A minibinder against thioredoxin from 16SrIV

The starting design is a 93-residue minibinder that lays its first helix and the following loop against thioredoxin from 16SrIV.

Target sequence: MINNNKQKDFTDIQEIINNKKLILIDFYANWCNPCKKLSPILDKVAKKENIELIKIDIDKYPTLTAKQNITNFPTLVLFKNGKEIARKIGFQNYEEIILFLNNYK

Starting binder sequence: MLYEYSATVILDDARRRKRTVIRARARDRDHKVAPMLLLIKISRALGYSSPEVAEVLQRAMERARRDGVARVRHVDEDGDVVTVIVRRRELPQ

Along that helix, Val33, Met36, Leu37, Leu39 and Ile40 cover a target surface running from helical Pro62, Thr65 and Ala66 to loop residues Asn69 and Thr71. The binder's Ser43 and Arg44 rest against target Trp31, and the arginine forms a salt bridge with target Asp59. In the binder's loop, Ser49 meets target Asn72 and hydrogen-bonds to the backbone of target Phe73.

All structures and outcomes here are computed predictions, untested by experiment. Each candidate is made from, and compared with, the best design so far, called the parent sequence.

The first candidate has serine in place of Ala54, a second-helix residue that only grazes target Thr71. The substitution is expected to enhance affinity greatly, and it enters the parent sequence. Ser54 hydrogen-bonds to the target's Thr71 backbone and to Asn72, while target Thr71 gains contact with binder Gln58 and loses it with binder Met36. The hydroxyl probably helps by engaging a target loop that has few polar partners at this stage.

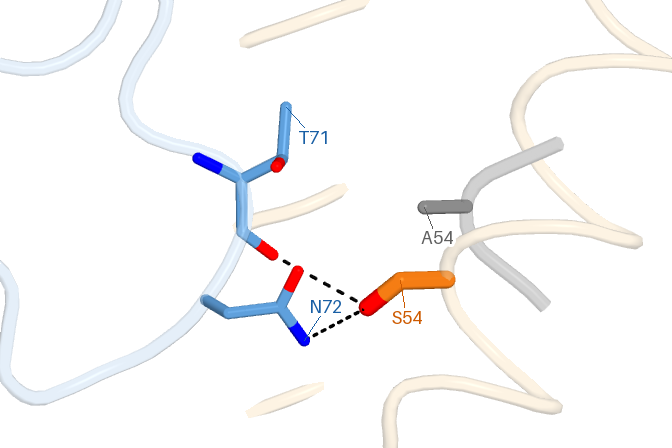
Serine in place of Ala54 beside target Thr71 and Asn72, with the old side chain gray, the new one orange and target residues blue. Only one of the repeated predictions is pictured each time, with dashes for its possible hydrogen bonds; the text counts only contacts that most of the models share.

The next candidate puts valine in place of Leu37, phenylalanine in place of Arg44 and alanine in place of Ser50. The leucine covers target Pro62 and Ala66, the arginine engages target Trp31 and Asp59, and the serine skims target Asn72. This set ranks far worse and is dropped. No reliable binding arrangement emerges, so the cause is uncertain, although phenylalanine cannot form the salt bridge.

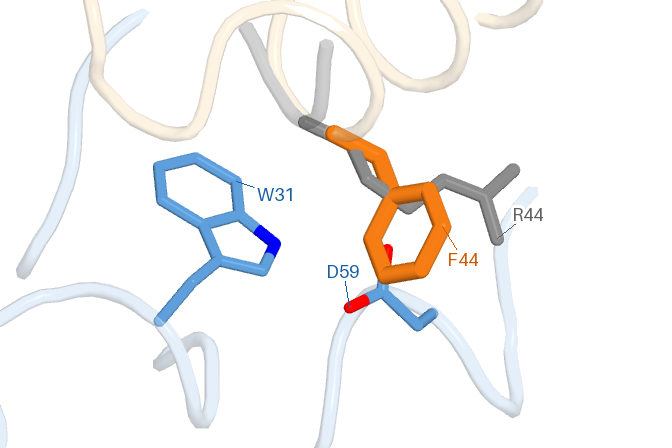
Phenylalanine in place of Arg44, with target Trp31 and Asp59.

Another combines phenylalanine in place of Met36, methionine in place of Arg44 and phenylalanine in place of Tyr48. Met36 lies against target Ala66 and Asn69, Arg44 pairs with target Asp59, and Tyr48 brushes target Trp31. The combination is predicted to be harmful and is not kept. Phe36 adds contact with target Thr71 and Met44 stays on target Trp31, but the salt bridge disappears, as does the bond from Ser54 to target Asn72. These polar losses may outweigh the added packing.

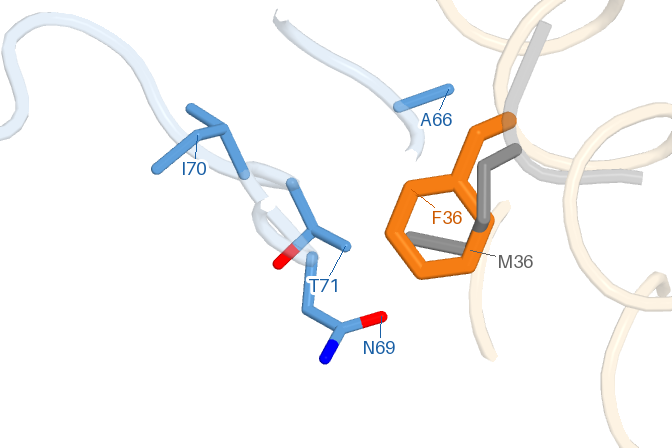
Phenylalanine in place of Met36, with target Ala66, Asn69, Ile70 and Thr71.

Next come glutamine in place of Ser43, lysine in place of Arg44 and alanine in place of Val84. Ser43 and Arg44 both touch target Trp31, with the arginine also bridging to target Asp59, while Val84 sits on a strand with no lasting target contact. The modelled interface improves greatly, and all three substitutions join the parent sequence. Gln43 keeps the tryptophan contact and adds hydrogen bonds to the target's Thr71 backbone and Asn72, and Lys44 preserves the arginine's interactions. The backbone of binder Ser50 also bonds to target Asn72, while Ile40 leaves target Pro62. Glutamine's longer reach is a plausible source of the gain, though its share is not isolated.

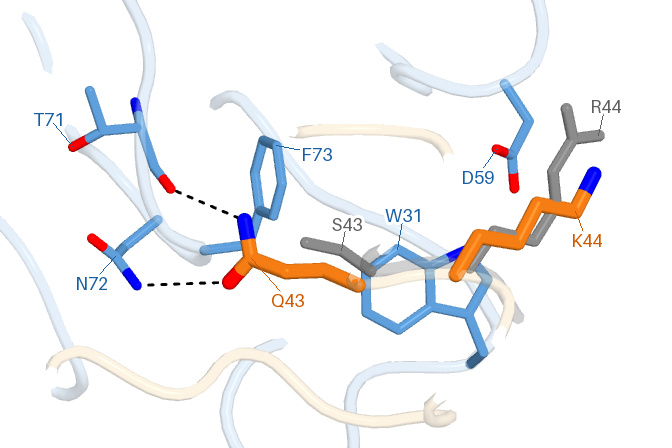
Glutamine in place of Ser43 and lysine in place of Arg44, with target Trp31, Asp59, Thr71, Asn72 and Phe73.

A single substitution follows, phenylalanine in place of Leu39, which leans on target Thr71. It is predicted to diminish binding sharply, so leucine stays. The ring still meets the threonine, and Ile40 gains target Ala66, but Gln43 loses its hydrogen bonds and its contact with target Trp31. The extra bulk seems to disturb this neighbor one helical turn away.

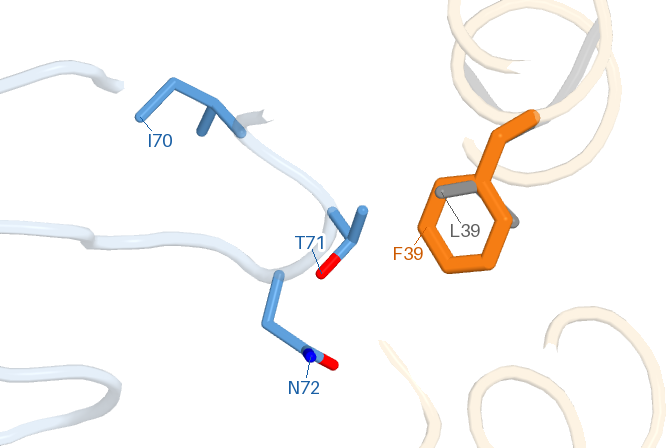
Phenylalanine in place of Leu39, with target Ile70, Thr71 and Asn72.

Glutamate in place of Val33 alters a residue in only faint contact with target Thr63, Ala66 and Lys67. The candidate ranks far worse and is set aside. Glu33 gains a salt bridge with target Lys67, so the contacts do not explain the result. One possibility is that stripping water from the carboxylate costs more than the ion pair returns.

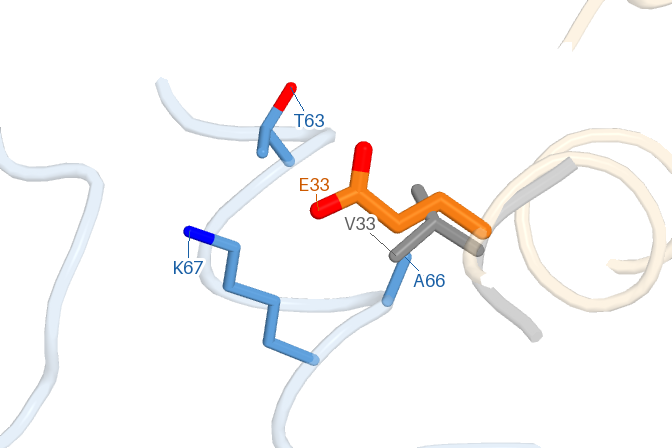
Glutamate in place of Val33, with target Thr63, Ala66 and Lys67.

The following candidate carries asparagine in place of Leu37, glutamate in place of Leu39 and histidine in place of Ser49. The leucines cover target Pro62, Ala66 and Thr71, and the serine bonds to the target's Asn72 and Phe73 backbone. The set is expected to reduce affinity severely, and the parent sequence stands. The binder cannot be placed with confidence. Making the helix face polar and enlarging the loop serine could each contribute.

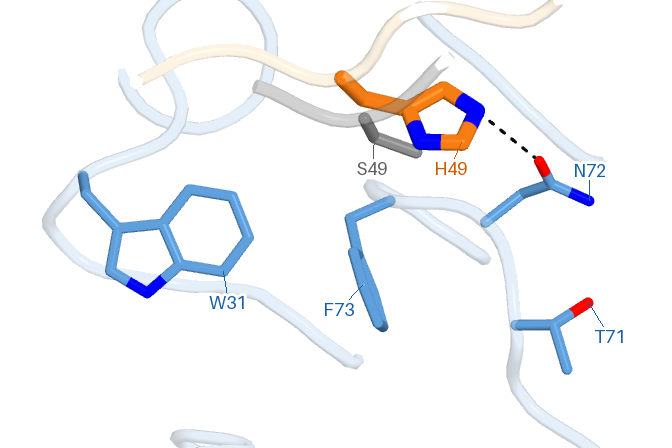
Histidine in place of Ser49, with target Trp31, Thr71, Asn72 and Phe73.

Phenylalanine in place of Met36 returns, now with arginine in place of Leu39 and alanine in place of Gln58. All three original residues touch target Thr71, and the methionine also spans target Ala66 and Asn69. The modelled interface deteriorates markedly, and nothing is retained. Phe36 lies on target Pro62, Thr65, Ala66 and Phe73, and Arg39 stays on the threonine, which Ala58 no longer reaches. The packing of binder Leu37 and Ile40 changes, and Gln43 loses its bond to target Asn72, which suggests crowding by the larger side chains.

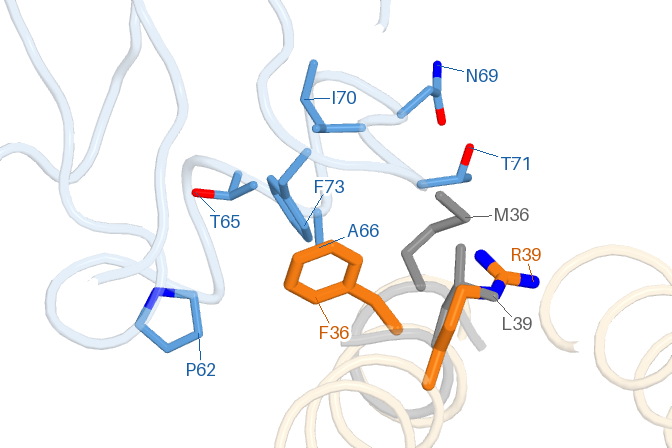
Phenylalanine in place of Met36 and arginine in place of Leu39, with target residues including Pro62, Thr65, Ala66, Thr71 and Phe73.

Around the end of the first helix, a candidate has histidine in place of Lys44, proline in place of Gly47 and tryptophan in place of Tyr48. The lysine engages target Trp31 and Asp59, and the other two just reach that tryptophan. These changes are predicted to be very harmful and are discarded. The binder shifts, the salt bridge is lost, and Pro47 and Trp48 make no stable target contact. Binder Lys32 picks up target Ala66 and Asn69, but the binder's Met36, Leu37 and Leu39 all give up some packing. The lost charge and a stiffened loop are both possible causes.

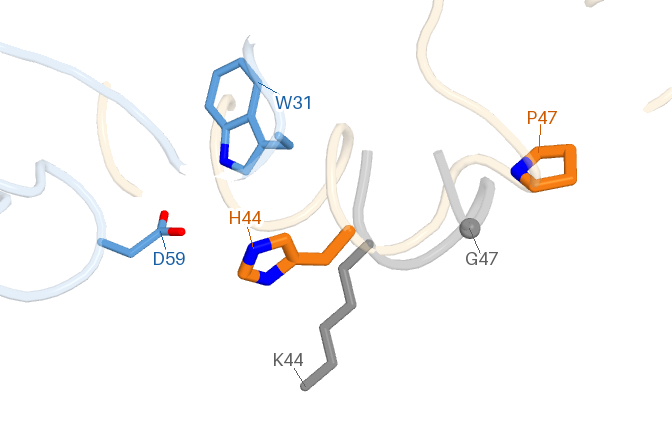
Histidine in place of Lys44 and proline in place of Gly47 near target Trp31 and Asp59, with the old binder laid onto the new pose.

Another candidate brings phenylalanine in place of Leu37, threonine in place of Ile40 and asparagine in place of Gln43. Leu37 rests on target Pro62 and Ala66, Ile40 rests on target Thr65, and Gln43 links target Trp31, Thr71 and Asn72. It ranks far below the parent sequence, which is kept. Phe37 adds target Thr63 and Thr40 switches to target Phe73, while Asn43 lacks the bond to target Asn72 and Lys44 packs less against target Asp59. The shorter amide may be unable to span the same partners.

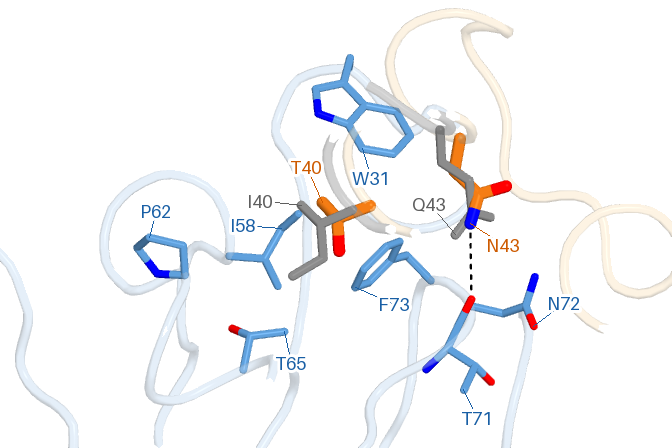
Asparagine in place of Gln43 and threonine in place of Ile40, with target residues including Trp31, Thr65, Thr71, Asn72 and Phe73.

Glutamine in place of Val33, phenylalanine in place of Ile40 and tryptophan in place of Ser49 come next. The valine skirts the target helix, the isoleucine meets target Thr65, and the serine bonds to target Asn72 and Phe73. Together they are predicted to diminish binding greatly, and none is adopted. No dependable model of the complex results, perhaps because the large rings do not fit at these sites.

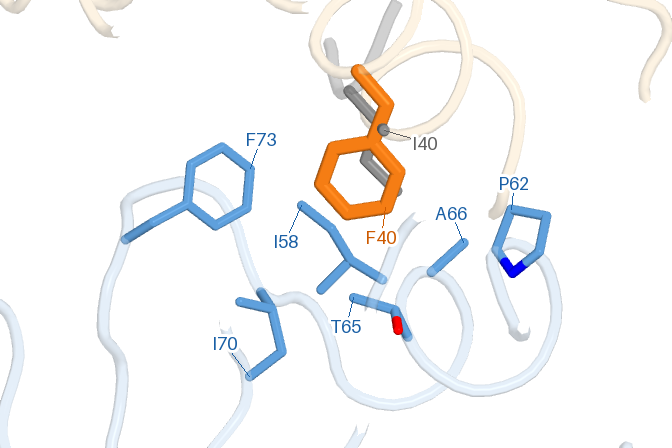
Phenylalanine in place of Ile40, with target Ile58, Pro62, Thr65, Ala66, Ile70 and Phe73.

Alanine in place of Ser54 restores the starting residue at a position that hydrogen-bonds to target Thr71 and Asn72. The reversal is predicted to be harmless, ranking about the same, and the parent sequence keeps serine. Ala54 only brushes those residues. Since serine mattered so much earlier, its value appears to depend on context: binder Gln43 and Ser50 now bond to the same target loop and may make it dispensable.

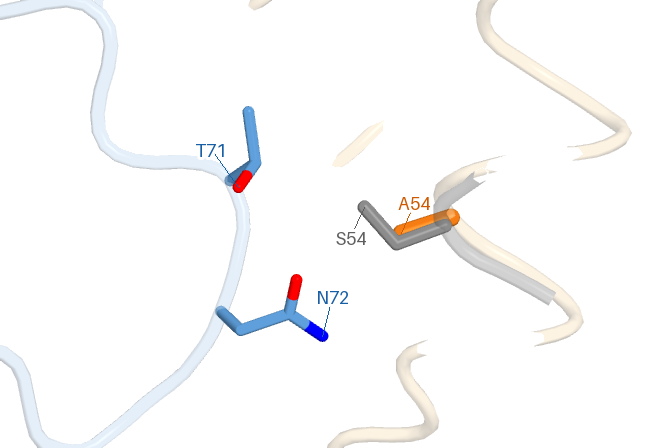
Alanine in place of Ser54, with target Thr71 and Asn72.

Leucine in place of Tyr48 changes a loop residue in glancing contact with target Trp31. Predicted affinity is essentially unchanged, and tyrosine remains. Leucine touches the tryptophan just as lightly, suggesting that the aromatic ring contributes little here.

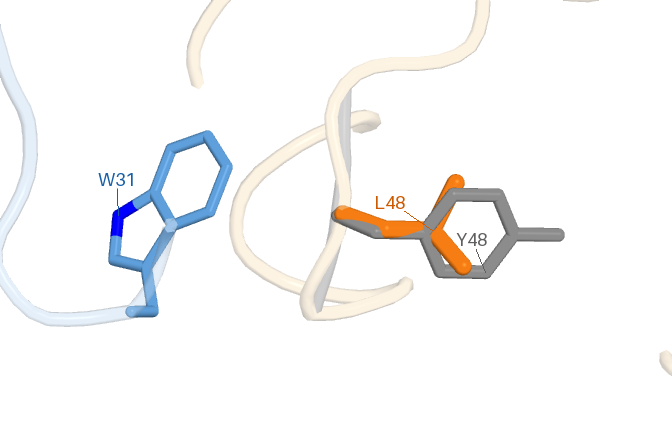
Leucine in place of Tyr48, with target Trp31.

A further candidate has threonine in place of Leu39, the leucine lying against target Thr71. It is expected to reduce affinity and is not carried forward. Thr39 keeps that contact, but binder Gln58 loses its own, while Ile40 gains target Phe73. Taken with the phenylalanine result, this suggests that the site suits a medium-sized nonpolar side chain.

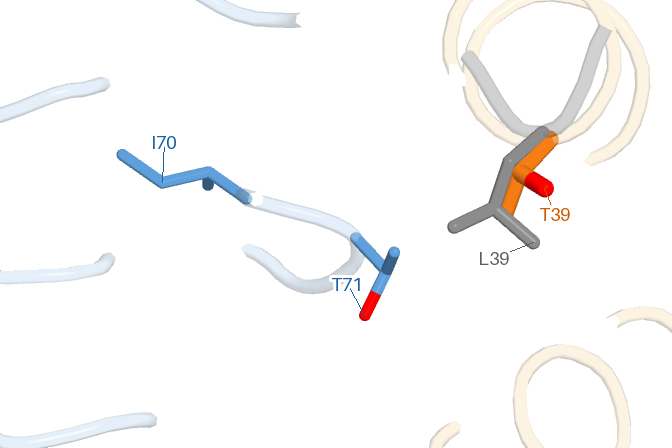
Threonine in place of Leu39, with target Ile70 and Thr71.

Glutamine in place of Met36 is then combined with tyrosine in place of Gln43 and threonine in place of Ser54. Met36 spans target Ala66, Asn69 and Thr71, while Gln43 and Ser54 each bond to target Thr71 and Asn72. The modelled interface deteriorates badly, leaving the parent sequence unchanged. Thr54 preserves the serine's bonds, but Gln36 touches only target Ala66 and Tyr43 only target Trp31. Binder Lys44 loses its salt bridge, and Ser49 loses part of its hold on target Asn72 and Phe73. These widespread losses probably account for the decline.

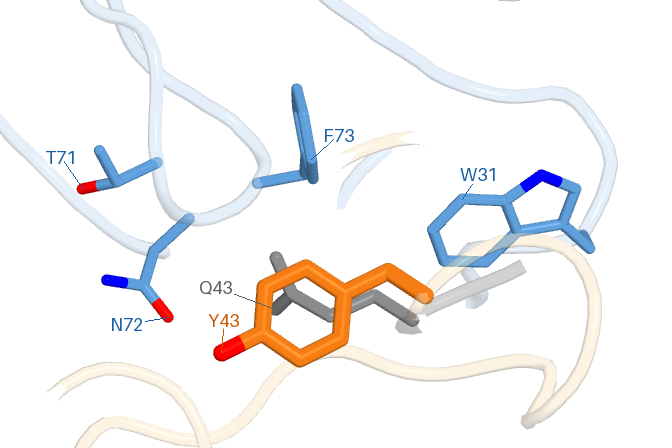
Tyrosine in place of Gln43, with target Trp31, Thr71, Asn72 and Phe73.

Glutamine in place of Met36 also appears with valine in place of Ile40 and asparagine in place of Gln43. Between them, the original residues touch target Trp31, Thr65, Ala66, Asn69, Thr71 and Asn72. This candidate ranks far worse and is not kept. Gln36 again reaches only target Ala66, Val40 moves to target Phe73, and Asn43 retains only the bond to the target's Thr71 backbone. Binder Ser50 and Gln58 also lose contacts, and Ser49 packs against target Asn72 instead of Phe73. The shorter or more polar side chains likely fit this surface less closely.

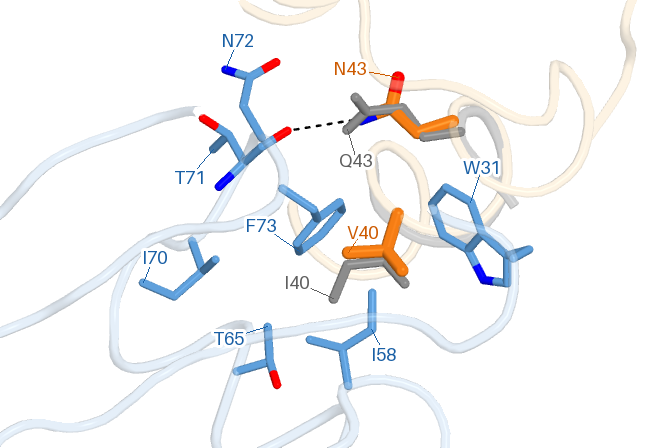
Asparagine in place of Gln43 and valine in place of Ile40, with target residues including Trp31, Thr65, Thr71, Asn72 and Phe73.

The best design overall is the fourth candidate, which carries Gln43, Lys44, Ser54 and Ala84. It ranks far better than the start, and its interface is predicted with confidence.

Final binder sequence: MLYEYSATVILDDARRRKRTVIRARARDRDHKVAPMLLLIKIQKALGYSSPEVSEVLQRAMERARRDGVARVRHVDEDGDVVTAIVRRRELPQ

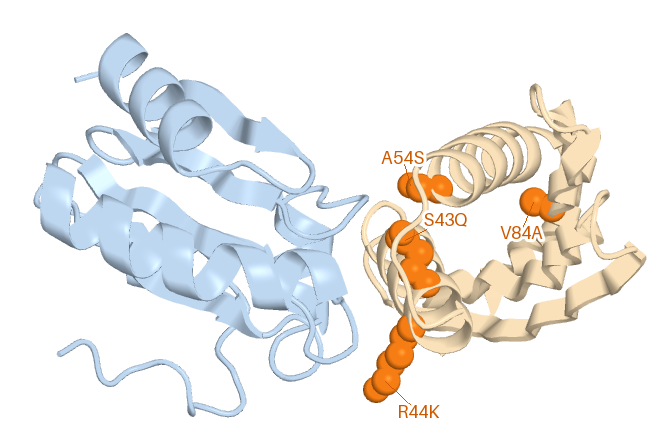
The whole final complex, with the target pale blue, the binder pale orange and the side chains that differ from the start as orange spheres.

The predictions favor a binder that offers hydrogen bonds to the target loop from Thr71 to Phe73. Glutamine at binder position 43 and serine at 49 supply them, helped by the backbone at 50 and by a serine at 54 that seems optional once the others are present. A positive side chain at binder position 44 suits target Trp31 and Asp59. The neighboring target surface, from Pro62 to Thr71, favors nonpolar, nonaromatic side chains, here the binder's Met36, Leu37, Leu39 and Ile40, while binder position 48 accepts either tyrosine or leucine.

The predictions disfavor glutamate at binder position 33 and phenylalanine or threonine at 39. Less certainly, because the substitutions come in groups, they disfavor aromatic or polar residues at 36, 37 and 40, asparagine or tyrosine at 43, loss of the charge at 44, and large rings at 49. A new contact seems to be worth little if the bonds to the target loop are disturbed in making it.